Q: The target is a LuxR family transcriptional regulator from Actinomycetes, possibly a single domain: MRPTSPPSPCPAPCPAPHPTPRPDLSEREVEVLIAWLACDSKREVTERLFLADSTVSTYIQRVRSKYDAVGRPARTKVRLLVRAVEDGYIGLDDL

The starting design is a 94-residue minibinder: SNNLPPETQAAVMRVFRAALLLVRAAIRRHPGTDRERPLVEQTLRYAANDLGEYSGEAGRKVRRLADQVKNGEVTGDQALRKLEQFKRDFAASQ

This is the structural model for those sequences.
């Protein structure tokens, strides 16, 4: 359904709520995020993904910035895990 | 004033659940060793900071637990059980 005019009264129940704003994460950012949440250290991430330490840090900072930009900040690994589960990038049973 | 708003209660519960998952994972990766201790402490400090945004009491309890883990007063398994109890206590208080 395309909304093409000002909303009019619904003849049925109210429209479904708007989806939670999701950050625009690239495929690589999602990959690094998942690895970061699944690993004990940044070094383990660099070894698994064949990335430099500074590259991993850059990706994680970008992910944090994108969450902040959509009003869902994630400054800690715990909060970042909460965000990733909310957005379907990882399940609570997958760790 | 006794109860947090429902959306805030849910946010607190999600922080507890995420912290429990990370602690459980650290313990599982290092069976029968003490290697998980720094990971458990770090996870608890992150959780304490996040919880403190909603509940100073919850934040302080979890931070104290992190100190106990660091000091060797509490094992990783004991920390897991205590953190689960803190989650249950929070839920019961609401």
């Amino acid at each position: 359904m395309r909304p093409t005019s000002p909303p009019s009264p619904c003849p049925a129940p109210c429209p479904a709520p708007h989806p939670t704003p999701r950050p625009d994460l690239s495929e690589r950012e999602v990959e690094v995020l998942i690895a970061w949440l699944a690993c004990d250290s940044k070094r383990e991430v660099t070894e698994r993904l064949f990335l430099a330490d500074s590259t991993v840090s850059t990706y994680i900072q970008r992910v944090r910035s994108k969450y902040d930009a959509v009003g869902r900040p994630a400054r800690t690994k715990v909060r970042l895990l909460v965000r990733a589960v909310e957005d379907g990038y990882i399940g609570l049973d997958d760790l | 004033s006794n109860n947090l708003p429902p959306e805030t209660q849910a946010a607190v519960m999600r922080v507890f659940r995420a912290a429990l998952l990370l602690v459980r994972a650290a313990i599982r990766r290092h069976p029968g060793t003490d290697r998980e201790r720094p990971l458990v402490e770090q996870t608890l400090r992150y959780a304490a900071n996040d919880l403190g945004e909603y509940s100073g009491e919850a934040g302080r309890k979890v931070r104290r637990l992190a100190d106990q883990v660091k000091n060797g007063e509490v094992t990783g398994d004991q920390a897991l059980r205590k953190l689960e109890q803190f989650k249950r206590d929070f839920a019961a208080s609401q």

How does it sit?

A: All structures and effects here come from computation, not experiment. On binder helix 1, A18, L21 and L22 cover a hydrophobic patch formed by target V78, L81, L92 and L95, flanked by salt bridges from R14 to target E86 and R29 to target D40. On helix 2, Y46 lies against target T76, K77 and V78, while D50, E53 and Y54 gather around target R79.

Q: Binder R14 rests on target V82 as well as pairing with E86. Does R14->I impair binding?

A: Yes, predicted binding is severely impaired, and no reliable pose emerges. Isoleucine cannot form the salt bridge, which is probably an anchor.

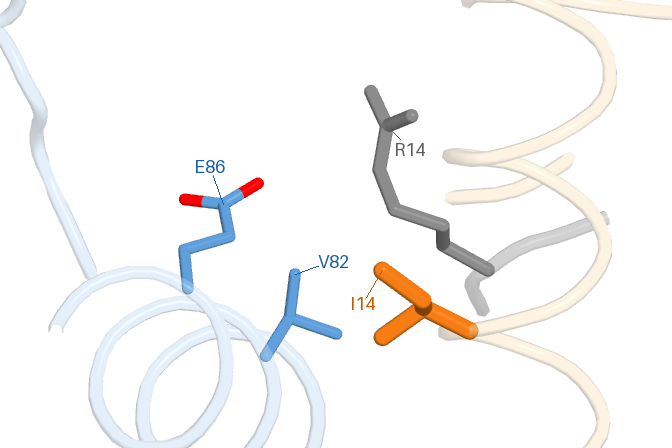
R14->I beside target V82 and E86, with the old side chain gray, the new one orange and target residues blue. These views use one predicted model apiece and draw its polar contacts as dashes; the text counts only contacts that most of the models share.

Q: Explain what Y46->N/E53->Q does, given that Y46 touches target T76, K77 and V78, and E53 pairs with target R79.

A: It impairs predicted binding and leaves the pose uncertain. Neutralizing a partner of target R79 may be responsible, but the two changes cannot be separated.

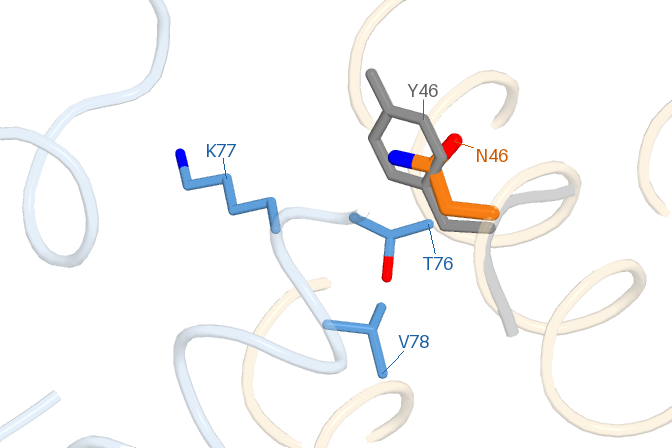
Y46->N beside target T76, K77 and V78.

Q: So if I introduce only Y46->D at that same tyrosine, does binding go down?

A: No, it is predicted to go up sharply, and this design becomes the incumbent. D46 still touches target T76 and V78, and binder A19 now reaches V78. A small acidic side chain may allow a closer fit and suit the positive charge of target K77 and R79.

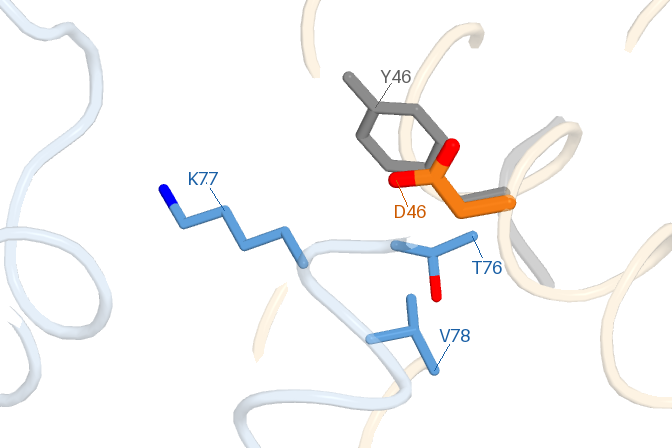
Y46->D beside target T76, K77 and V78.

Q: H30, in a binder loop, hydrogen-bonds to target D40. If the binder carried H30->D, would binding get stronger?

A: No, it is expected to weaken greatly. D30 makes no lasting contact. Binder R29 gains a salt bridge to target E44, but binder A19 and R28 lose their contacts. Repulsion between the two aspartates is a likely cause.

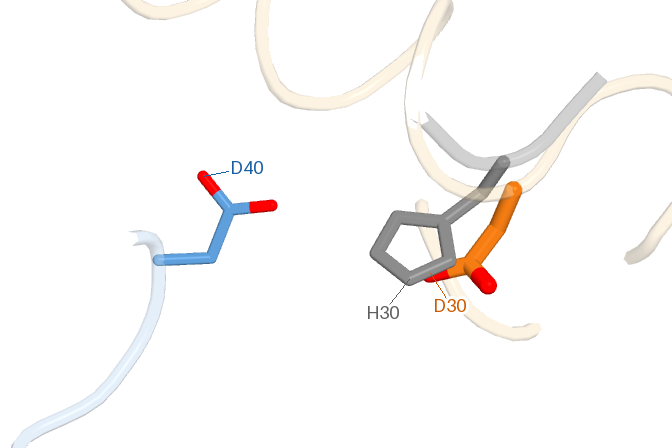
H30->D beside target D40.

Q: Binder L22 covers target K77, V78 and L81, while D50 hydrogen-bonds to target T76 and touches R79. Does L22->K/D50->E impair binding?

A: Yes, predicted binding falls steeply, with no dependable pose. Lysine may bury a charge in the hydrophobic patch, or the longer glutamate may overshoot target T76.

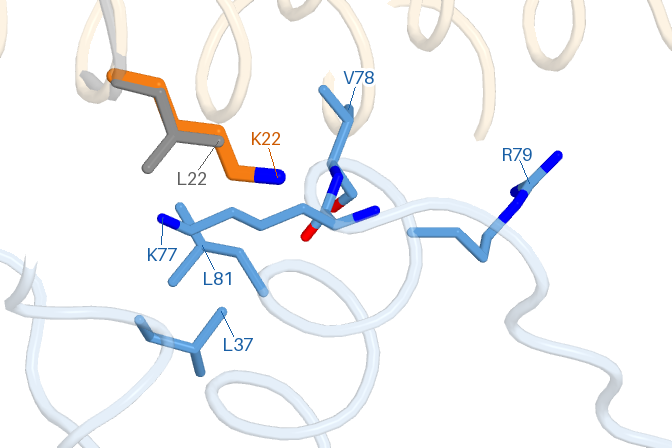
L22->K laid onto the incumbent's pose, with target L37, K77, V78, R79 and L81.

Q: Binder R28, on helix 1, hydrogen-bonds to the backbone of target L95. Explain what R28->P does.

A: It greatly impairs modelled binding. P28 has no stable contact, binder A19 and H30 lose theirs, R14 slides from target V82 to V85, and binder R17 meets target L92. Besides removing the hydrogen bond, proline probably distorts the helix.

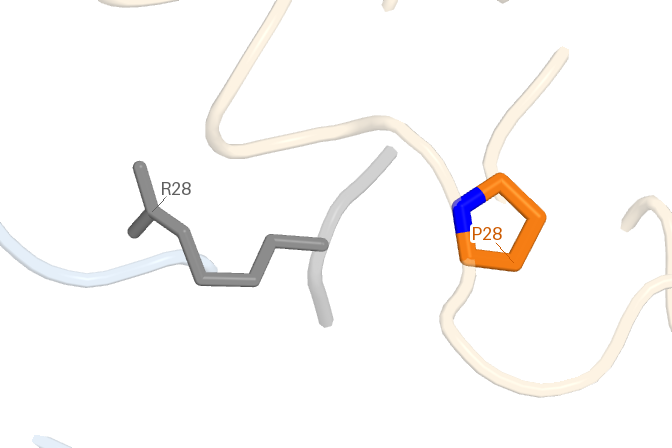
R28->P with the old binder laid onto the new pose, and no target residue near enough to draw.

Q: Binder L21 touches target L81 and L95, and D46 touches target T76 and V78. So if I introduce L21->P/D46->K, does binding go down?

A: Yes, it drops heavily in the prediction, and the binder has no clear placement. Proline could break helix 1, and lysine could be repelled by target K77. Either might suffice.

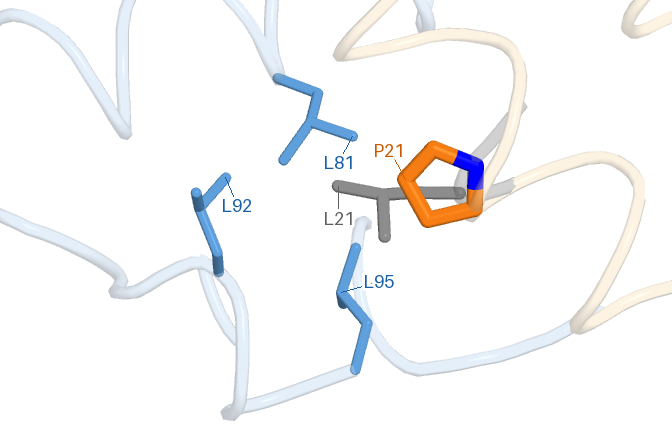
L21->P laid onto the incumbent's pose, with target L81, L92 and L95.

Q: Binder A19 sits against target V78. With A19->Y, would binding get stronger?

A: No, it is predicted to be far weaker, without a trustworthy pose. There is probably no room for a ring where helix 1 comes this close.

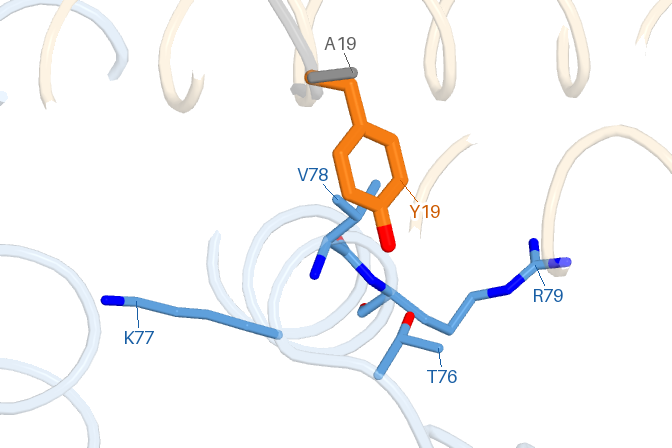
A19->Y laid onto the incumbent's pose, with target T76, K77, V78 and R79.

Q: Binder A18 touches target L81, while R29 bonds to the target's A38 backbone and D40. Does A18->E/R29->K impair binding?

A: Yes, computed binding is badly impaired and the pose is unresolved. Pressing a carboxylate against leucine seems costly, though the shorter lysine could contribute.

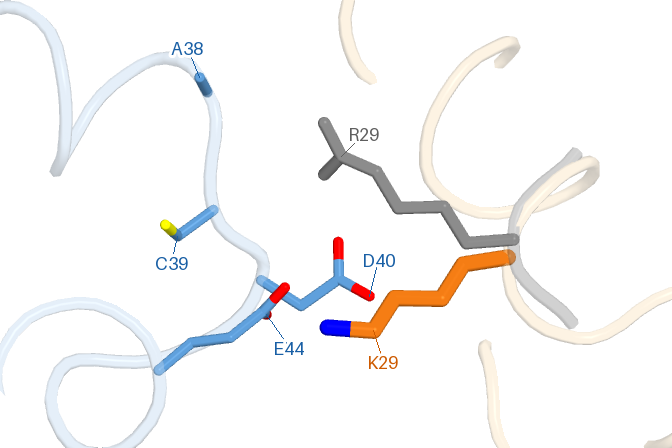
R29->K laid onto the incumbent's pose, with target A38, C39, D40 and E44.

Q: Explain what A18->I does at that same contact with target L81.

A: It strongly impairs predicted binding. I18 reaches target V78, L81 and V82, and binder R17 gains target L92 and D93. However, R14 shifts from target V82 to V85, A19 leaves target V78, and L21 leaves target L81. The extra bulk seems to wedge helix 1 out of position.

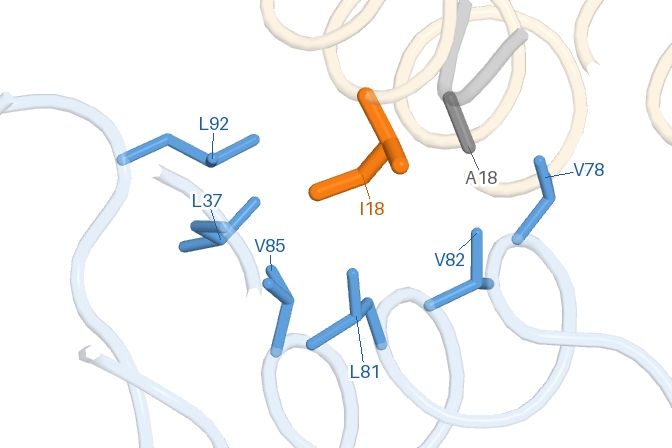
A18->I among target L37, V78, L81, V82, V85 and L92.

Q: Binder L21 contacts target L81 and L95, and L22 contacts target K77, V78 and L81. If the binder carried L21->A/L22->M, would binding get stronger?

A: Yes, it is predicted to, and both changes join D46 in the incumbent. A21 touches target L92, and M22 keeps the leucine's partners. A19 loses target V78, but D46 gains a hydrogen bond to the target's K77 backbone, and D50 gains backbone-mediated bonds with target R79. A smaller residue beside a flexible one may let helix 2 settle, though neither change can be credited alone.

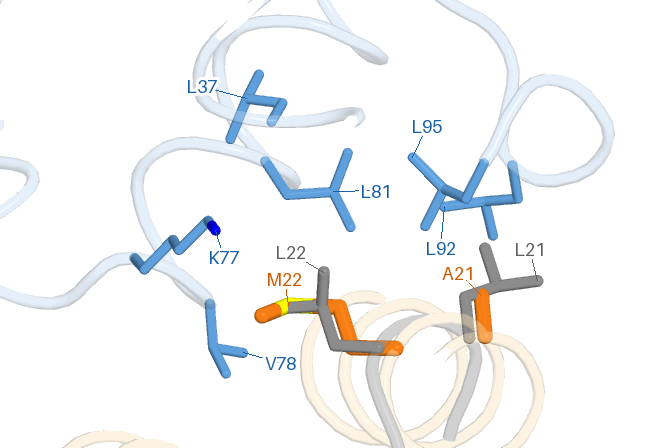
L21->A/L22->M among target L37, K77, V78, L81, L92 and L95.

Q: On helix 1, binder R17 grazes target L92 and A25 rests on target L95. Does R17->E/A25->K impair binding?

A: No, predicted binding is left about intact, and the incumbent stays. E17 still grazes L92. K25 keeps L95, hydrogen-bonds to the target backbone at L37, A38 and C39, and pairs with D40. Those gains may be offset because K25 nears target K77, while binder R29 trades target A38 for E44 and approaches the positive target R48.

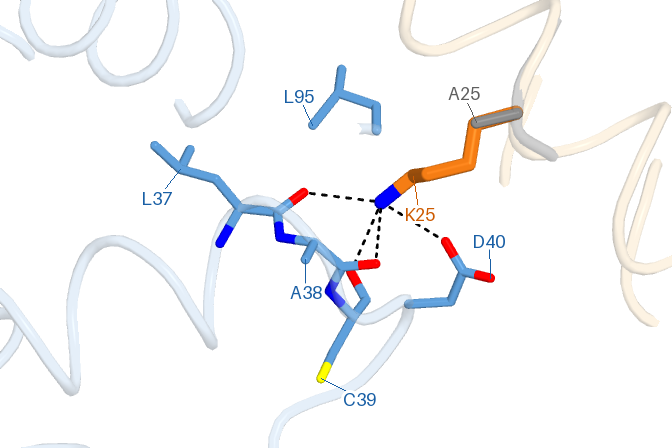
A25->K beside target L37, A38, C39, D40 and L95.

Q: Binder A21 touches target L92, and R35 on helix 2 pairs with target E44. Explain what A21->G/R35->V does.

A: It leaves computed binding essentially unchanged and is not kept. G21 only brushes target L95, and V35 has no regular partner, suggesting that both old contacts are dispensable.

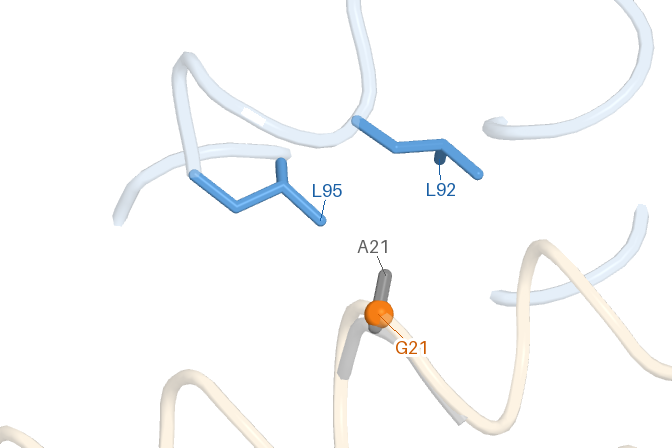
A21->G beside target L92 and L95.

Q: Binder M22 covers target K77, V78 and L81, and R29 holds target A38 and D40. So if I introduce M22->R/R29->K, does binding go down?

A: No, it is predicted to hold roughly steady, so the incumbent stands. R22 keeps the same partners despite the like charge of target K77, perhaps because its long stem substitutes for methionine. K29 keeps the backbone bond to target A38 but loses D40.

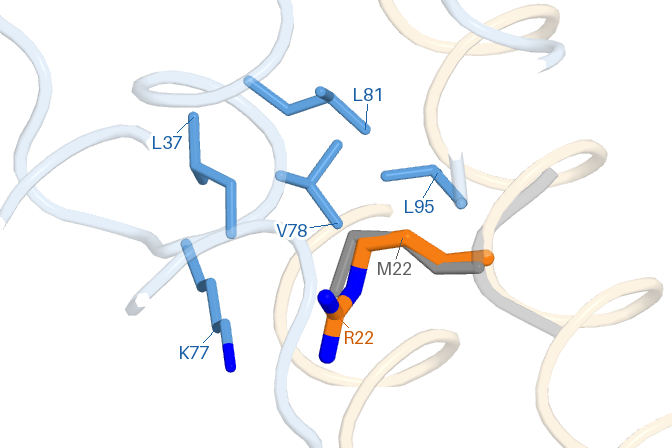
M22->R among target L37, K77, V78, L81 and L95.

Q: Binder V15 skims target V78, R79 and V82, while K61 on helix 3 makes no sustained contact. Would V15->I/K61->L strengthen binding?

A: No, it is expected to stay about the same, and neither change is kept. I15 leans on target R79 and L61 remains uninvolved. Binder D46 and D50 each lose a backbone-mediated hydrogen bond, possibly cancelling the added packing.

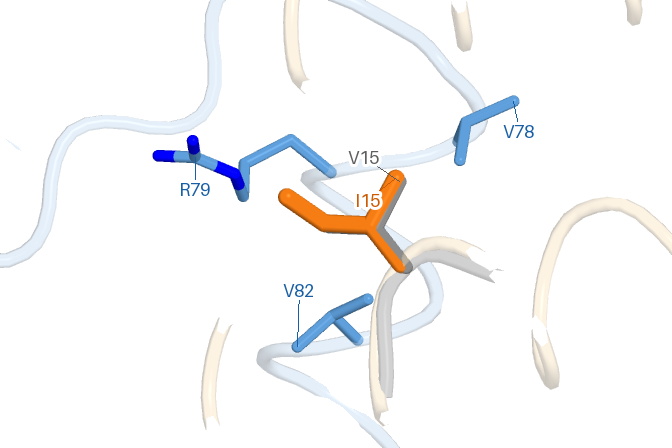
V15->I beside target V78, R79 and V82.

Q: Binder R35 pairs with target E44, and D50 bonds to target T76 and R79. Does R35->E/D50->H impair binding?

A: Yes, predicted binding is impaired. E35 finds no steady partner, and H50 bonds to target R79 but loses T76. Binder R14 and R29 lose some packing, and D46 loses its bond to target K77. Disrupting the network around D50 is a plausible cause, although repulsion between E35 and target E44 may contribute.

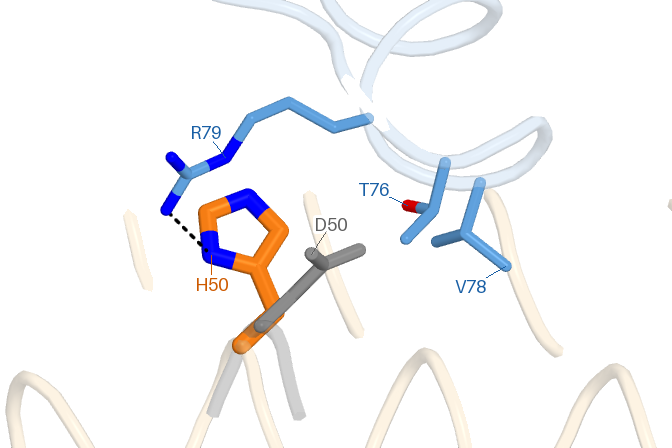
D50->H beside target T76, V78 and R79.

Q: Which design is best overall?

A: The one carrying L21->A/L22->M/Y46->D, which has a confidently modelled interface and is predicted to bind far better than the start: SNNLPPETQAAVMRVFRAALAMVRAAIRRHPGTDRERPLVEQTLRDAANDLGEYSGEAGRKVRRLADQVKNGEVTGDQALRKLEQFKRDFAASQ

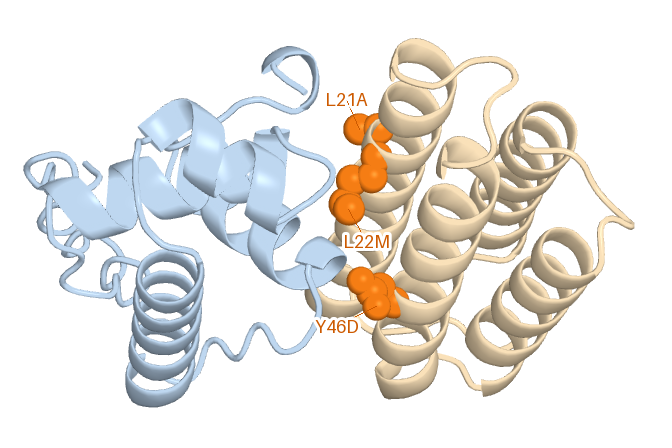
The final complex, with the target pale blue, the binder pale orange and side chains that differ from the start as orange spheres.

Q: What does this target want from a binder?

A: The predictions favor a helix lying close to the target's hydrophobic patch, with alanine at binder positions 18 and 19, and a small residue at 21 paired with a long, flexible one at 22. At the edges, they favor binder R14 for target E86, R28 for the target's L95 backbone, and H30 for target D40. On helix 2, aspartate at 46 gives the clearest gain, while D50, E53 and Y54 supply polar partners for target T76 and R79. The salt bridges from binder R29 and R35 appear less important.

The predictions disfavor bulk at 18 or 19, an acid at 30, loss of R14, and proline in helix 1. With less certainty, since these changes come in pairs, they also argue against replacing D50 or E53, or putting lysine at 46.